Mutating a minibinder against HypA

The target is the bacterial hydrogenase maturation factor HypA.

Target sequence: MHEMSLASALMEEIDRISRQNNILRIDEVELRIGVLKQVVPQVMEEAFRAVSLGTLAEGAILRQVEIGARALCEDCGMEFVPAPDDFLCPVCGKFSRNLLEGDEILLGSLTCVT

Starting binder sequence: MPRKRQRLLIQNPPPIGSGNERYLGILIPDEIEGEEFRRFLLEKFPELAEYLPPGRELTPEEIAYLQRKLAEAAEELRRRKAQ

Predicted structure:
């Protein structure tokens, strides 16, 4: 499952960072998700709850912050909002996959006890 | 021994799953939102604006410099909140 793989990778990153910062417990995880990743928030939350069982992040709130998609038309220089199935510039009609934002998944912060 | 509730703010995080272990992290009081801290940081050290855009690759020297500035800002903010 797409979200389960992402949740597992997230938990590995949380474990690494927690050791480096002597974190004892995590109460909230801020996850920043590009819309082009096509993550279903409820499925992601359930996946994270499952992978976090028995860890320092068990019971933590997963706060998901959406990152909007933006692309740059290399021919006319206009920024536009692409979709997973539509990367055509609305001004000149040229195809562009030059993404400025929207295809990333990032750990933004941890609310924690140290 | 009392435990502290804090927020680890990760500036310029690498993508999850990338294997990149370099990140710019700072512990701040948990009542401070990340955006509030970022605004305070740039108010105190406006010269940092060129380093903070997402996706900018940072050298190890820049990371060390920025980590010191983040720590200075966090100490100042903790001091103001304690007063």
């Amino acid at each position: 499952m797409h979200e389960m793989s992402l949740a597992s990778a997230l938990m590995e990153e949380i474990d690494r960072i927690s050791r480096q910062n002597n974190i004892l417990r995590i109460d909230e995880v801020e996850l920043r998700i590009g819309v082009l990743k096509q993550v279903v928030p409820q499925v992601m939350e359930e996946a994270f709850r499952a992978v976090s069982l028995g860890t320092l992040a068990e019971g933590a709130i997963l706060r998901q912050v959406e990152i909007g998609a933006r692309a740059l038309c290399e021919d006319c220089g206009m920024e536009f909002v692409p979709a997973p199935d539509d990367f055509l510039c609305p001004v000149c009609g040229k195809f562009s996959r030059n993404l400025l934002e929207g295809d990333e998944i990032l750990l933004g912060s941890l609310t924690c006890v140290t | 021994m009392p435990r502290k509730r804090q927020r680890l703010l990760i500036q310029n995080p690498p993508p999850i799953g990338s294997g990149n272990e370099r990140y710019l992290g700072i512990l701040i009081p948990d009542e401070i939102e990340g955006e509030e801290f970022r605004r305070f940081l740039l108010e105190k050290f406006p010269e940092l604006a060129e380093y903070l855009p997402p996706g900018r690759e940072l050298t190890p020297e820049e990371i060390a410099y920025l980590q010191r500035k983040l720590a200075e800002a966090a100490e100042e903010l903790r001091r103001r909140k304690a007063q």

All structures and binding changes described here are computational predictions, not experimental observations.

The D30P variant is predicted to bind more strongly than the starting binder. Either side chain at this loop position only grazes target T111, but salt bridges appear elsewhere, from binder R7 to target E28 and binder E33 to target R63. R7 also comes near the like-charged R63. Proline may stiffen the loop in a useful shape. D30P becomes the working design.

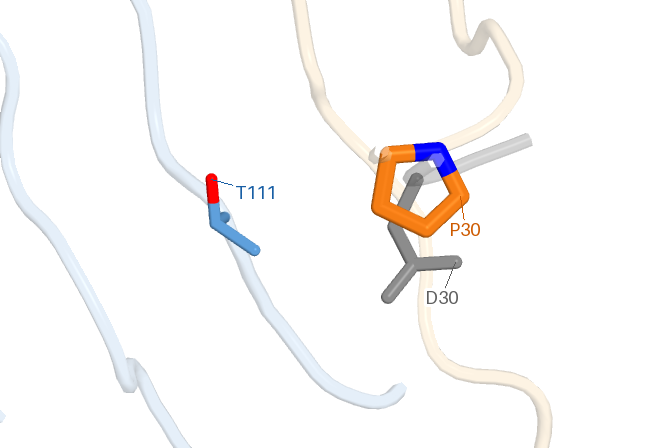
D30P beside target T111, with the old side chain gray, the new one orange and target residues blue. These views use one predicted model apiece and draw its polar contacts as dashes; the text goes by what most predictions agree on, which may be fewer bonds.

Consider R3E+P14L+Y23W. Predicted affinity is lower than the working design's. Binder E3 gains a salt bridge to target R25 but loses contact with L24, while binder L14 stays peripheral. Binder W23, lacking tyrosine's hydroxyl, keeps the hydrogen bond to target Q20 but not to N21. Binder P13 and I16 also leave target L107. These losses may outweigh the new bridge, and the design is dropped.

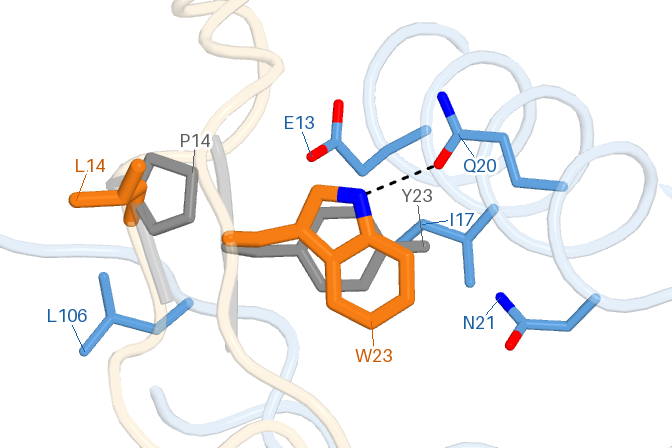
Y23W and P14L with target E13, I17, Q20, N21 and L106.

P30G makes the binder less sticky in the model. The faint contact with target T111 goes, as do the recently gained bridges to target E28 and R63. Glycine is the most flexible residue, which fits the idea that proline helps by restraining this loop. P30 stays.

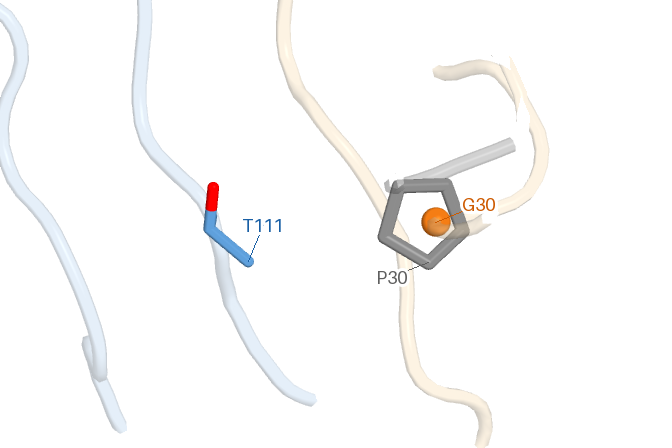
P30G beside target T111.

With L9F+P15E+E33Q in place, the binder is predicted to fall far short of the working design. Binder F9 adds no real contact, while E15 pairs with target K37 and hydrogen-bonds to the I105 backbone. Neutral Q33 gives up the bridge to target R63, and binder R7 loses its bonds to target E28 and T111. The lost polar links plausibly dominate, and none of the three mutations is kept.

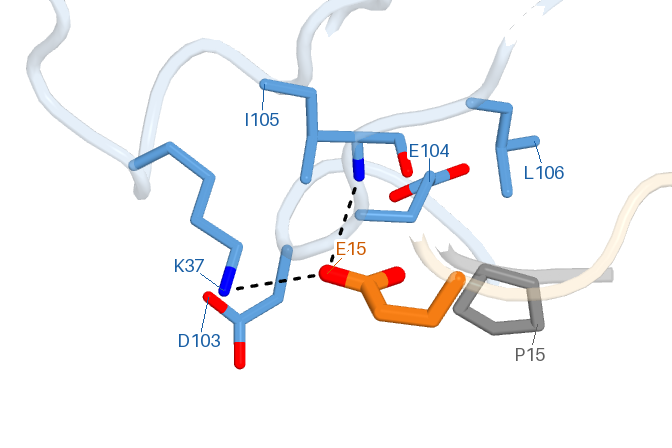
P15E with target K37, D103, E104, I105 and L106.

Upon R5K+L8A+P54V, the complex is expected to form far less readily. Binder K5, though still positive, misses arginine's salt bridge to target D27. Binder A8 keeps its backbone hydrogen bond to target L110 but no longer rests against L110 or N21. New contacts from binder V54 to target L106, and binder I10 to target I17 and S109, apparently cannot compensate. The design is set aside.

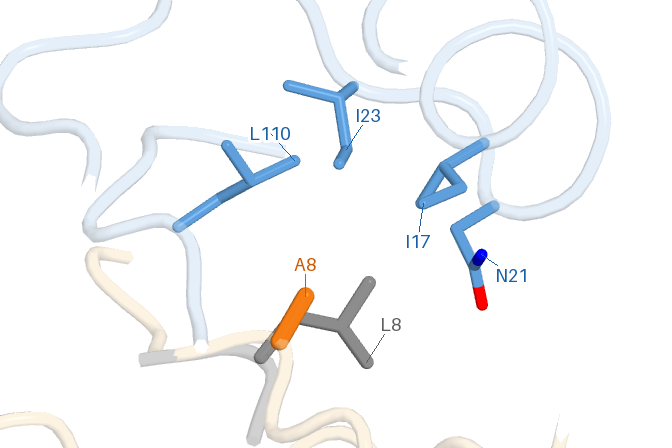
L8A with target I17, N21, I23 and L110.

The Q6A mutation leaves predicted affinity about the same. Alanine loses the hydrogen bond to target T114 but preserves the backbone pairing with target C112, suggesting that the main chain matters most at this strand position. The working design retains Q6.

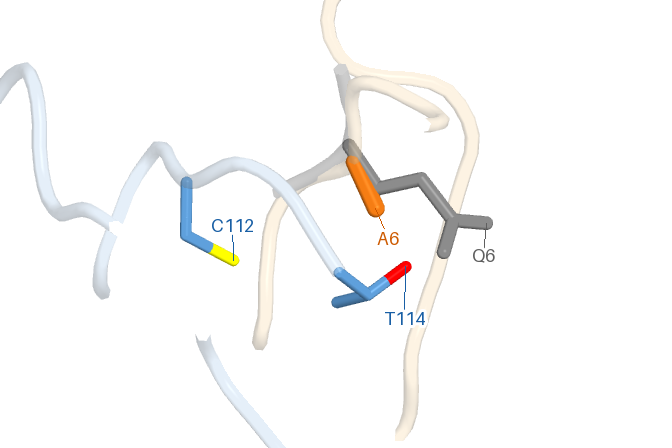
Q6A with target C112 and T114.

The G25Q variant is predicted to bind more strongly than the working design. Glycine in the binder's second strand makes no lasting contact, whereas glutamine hydrogen-bonds to Q20 and N21 on a target helix, taking over both partners from binder Y23. Binder I10 gains contact with target I17, while binder P13 leaves target L107. An amide can both donate and accept hydrogen bonds, which may suit this polar patch. G25Q joins the working design.

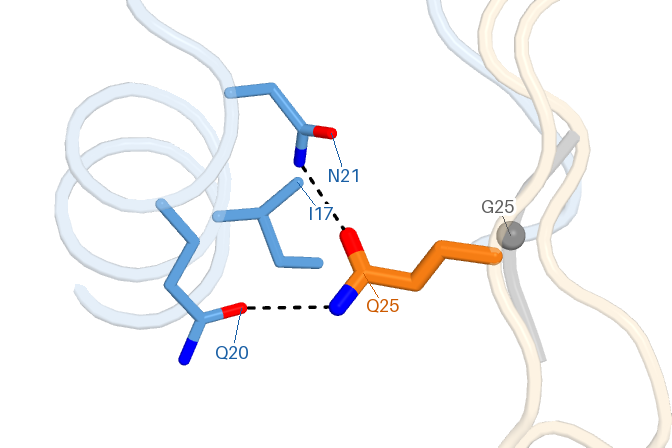
G25Q with target I17, Q20 and N21.

Next is I16G, for which computed affinity drops sharply. The binder's loop isoleucine nestles among target A9, L10, I105, L106 and L107, with a backbone hydrogen bond to I105. Glycine holds none of these, and the binder shifts: its R5 loses target D27, and its E35 finds target R32 but also nears the like-charged E30. I16 looks like a hydrophobic anchor, and it stays.

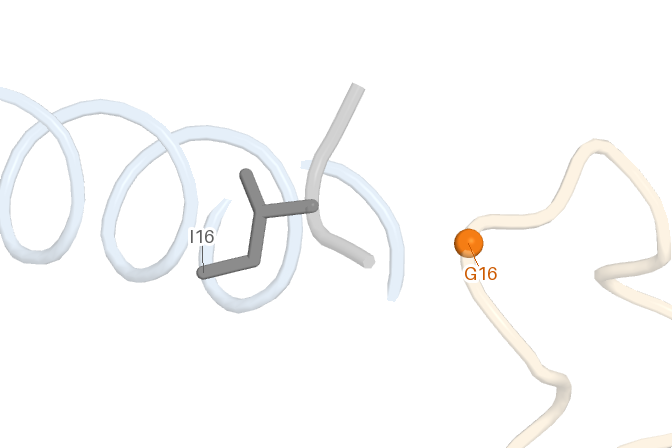
I16G, with the old binder laid onto the new pose and no target residue close enough to draw.

K4Y+I10A+Q25I leaves the binder far less sticky by prediction, with no reliable placement on the target. Alanine would shrink binder I10's contact with target I17 and L107, and isoleucine cannot make binder Q25's side-chain hydrogen bonds. Binder K4 pairs with target T114 through its backbone, so tyrosine's effect is harder to judge. The working design is unchanged.

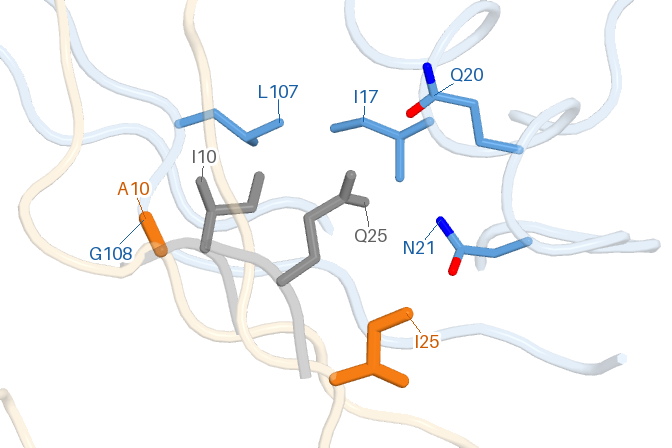
I10A and Q25I with target I17, Q20, N21, L107 and G108.

With L8R+I16K+E21A, the binder is expected to underperform the working design badly, and the model cannot place it with confidence. Binder L8 lies against target I17, N21 and L110, and binder I16 fills a hydrophobic site, so charges at either position are probably costly. Alanine also removes binder E21's salt bridge to target R16. All three mutations are discarded.

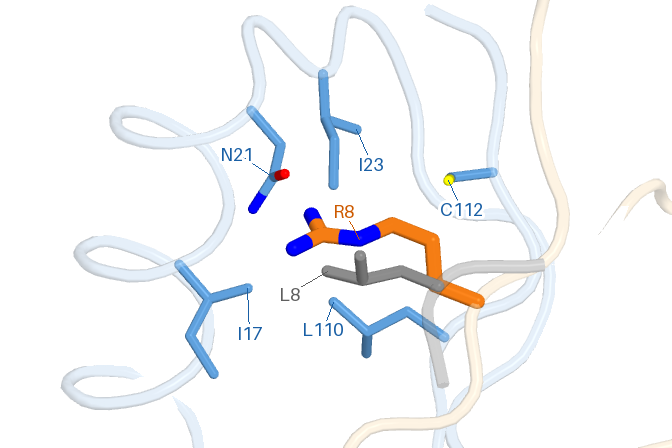
L8R with target I17, N21, I23, L110 and C112, the variant laid onto the earlier design's pose.

Upon P2Q+R7H+L9F, the modelled complex forms far less readily. Binder position 2 stays clear of the target and position 9 only brushes it. Shorter and mostly neutral, binder H7 hydrogen-bonds to target S109 but forfeits arginine's links to E28 and T111. Binder I10 also loses target I17. R7H is a natural suspect, but L9F has now appeared in two much weaker predictions and could contribute. The design is dropped.

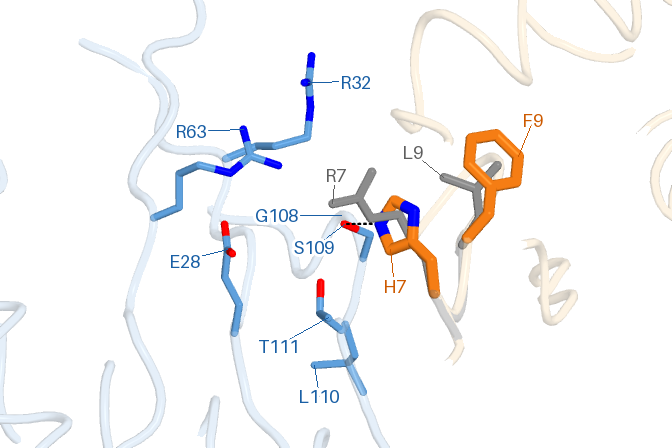
R7H and L9F with target E28, R32, R63, G108, S109, L110 and T111.

The I10Y+Q11M+L27F combination increases predicted affinity. Binder Y10 keeps isoleucine's contacts and also covers target G108, where the absence of a side chain may leave room for a ring. Binder F27 reaches target N21 and T114, which leucine hardly did, while M11 makes no lasting contact. Binder P14 gains backbone pairing with target L107, although binder L8 leaves target N21, and binder E21 and Q25 lose their bonds to target R16 and Q20, respectively. The extra aromatic surface may explain the gain, but no mutation can be credited alone. All three enter the working design.

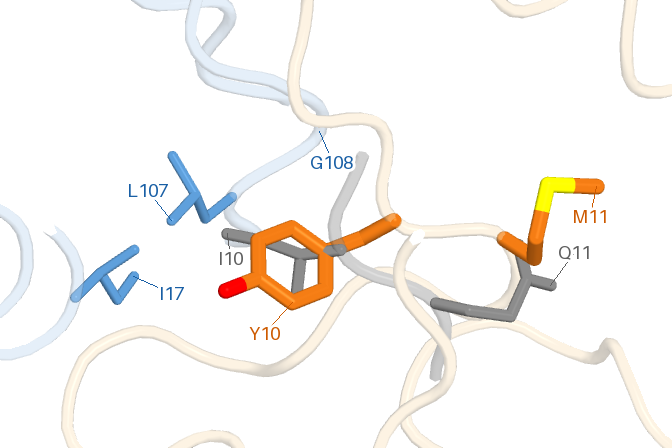
I10Y and Q11M with target I17, L107 and G108.

The R3S variant is expected to bind about as strongly as the working design. Arginine near the binder's N terminus leans on target L24 and V113, whereas serine only skims them, so that contact seems to count for little. R3 is retained.

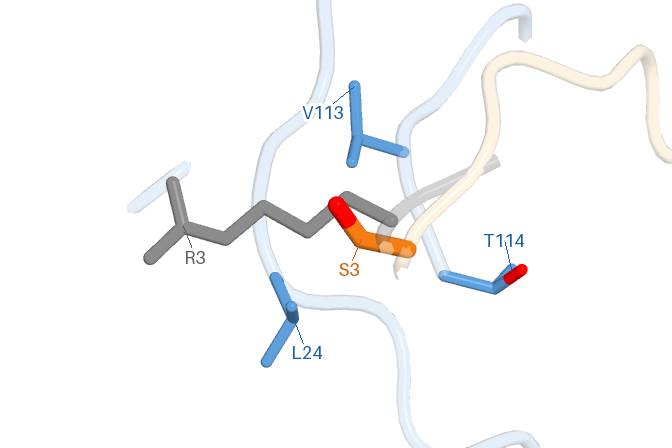
R3S with target L24, V113 and T114.

Now take Y10K. Predicted affinity falls steeply, and no trustworthy binding arrangement emerges. A flexible, charged side chain replaces the ring lying over target I17, L107 and G108. Since both isoleucine and tyrosine are accommodated, this site probably calls for nonpolar bulk. Y10 stays.

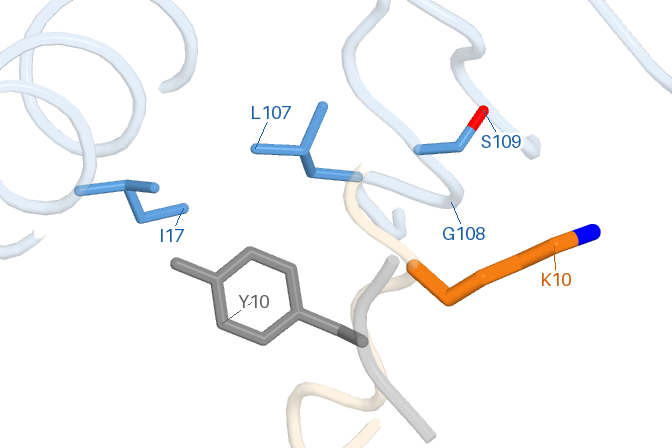
Y10K with target I17, L107, G108 and S109.

K4R+L8H+I16T renders the binder far less sticky in the model, again without a dependable position on the target. Binder K4 and L8 now interact through their backbones, so those contacts say little about the substitutions. Threonine is branched like binder I16 but smaller and polar, probably a poor fit among target A9, L10, L31, I105 and L107. Its share of the loss is unknown, and the design is dropped.

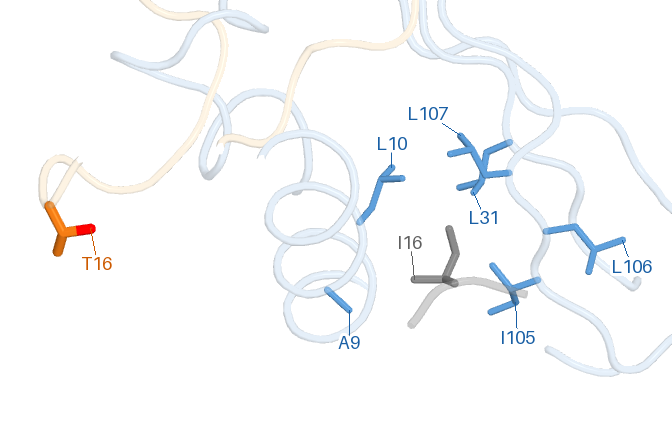
I16T with target A9, L10, L31, I105, L106 and L107, the variant laid onto the earlier design's pose.

With R3M+P15Q+E35D in place, the binder is predicted to underperform the working design. Binder M3 keeps target L24 and V113, binder D35 keeps the bridge to target R32, and binder Q15 adds a hydrogen bond to the target I105 backbone. Binder R38 also gains a bridge to target E30. However, binder I16 loses target L31, and binder G17 and N20 lose hydrogen bonds to target E13 and Q20. Removing proline may loosen the anchoring loop, though this is not tested alone. The mutations are not kept.

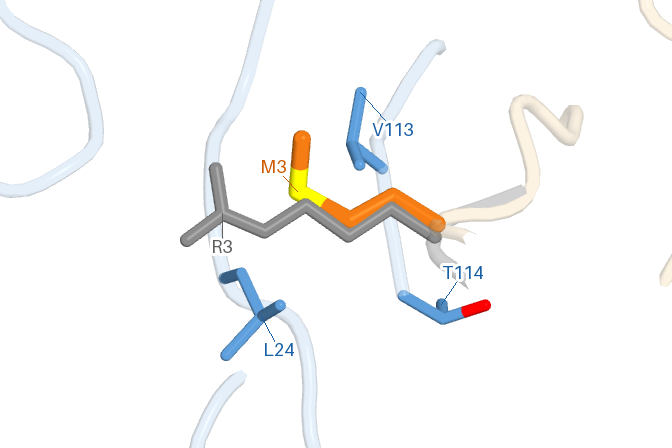
R3M with target L24, V113 and T114.

The best design overall carries I10Y+Q11M+G25Q+L27F+D30P. It has a confidently modelled interface and is predicted to bind far more strongly than the starting binder.

Final binder sequence: MPRKRQRLLYMNPPPIGSGNERYLQIFIPPEIEGEEFRRFLLEKFPELAEYLPPGRELTPEEIAYLQRKLAEAAEELRRRKAQ

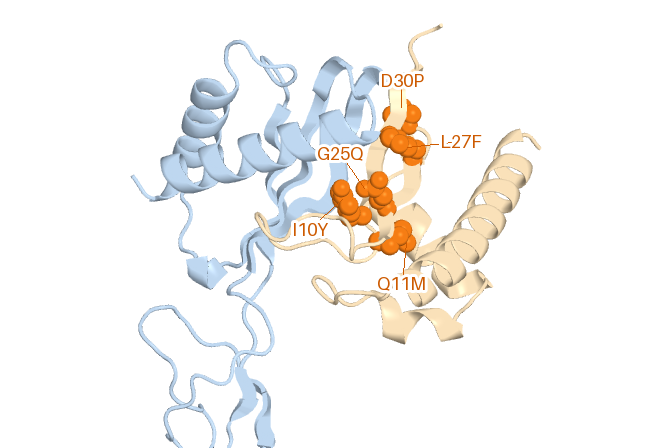
The final complex, with the target pale blue, the binder pale orange and side chains that differ from the start as orange spheres.

Against HypA, the predictions favor a binder strand whose positions 4, 6, 8 and 10 pair through the backbone with target T114, C112, L110 and G108. They favor substantial nonpolar side chains at binder positions 10 and 16, with tyrosine over target I17 and L107 and isoleucine in the hollow around target A9, L10 and I105. Single mutations support these two anchors most clearly, so avoid charge at 10 and loss of bulk at 16. Proline at binder position 30 and glutamine at 25, facing target N21, are each predicted to help on their own.

Evidence from combined mutations is less direct, but it favors leucine at binder position 8, proline at 15 and phenylalanine at 27, and cautions against phenylalanine at 9. It also favors preserving the salt bridges from binder R5, R7 and E33 to target D27, E28 and R63, respectively. Binder positions 3 and 6 tolerate small side chains with little predicted change, and new contacts elsewhere do not appear to repay disturbing the paired strand or its anchoring loop.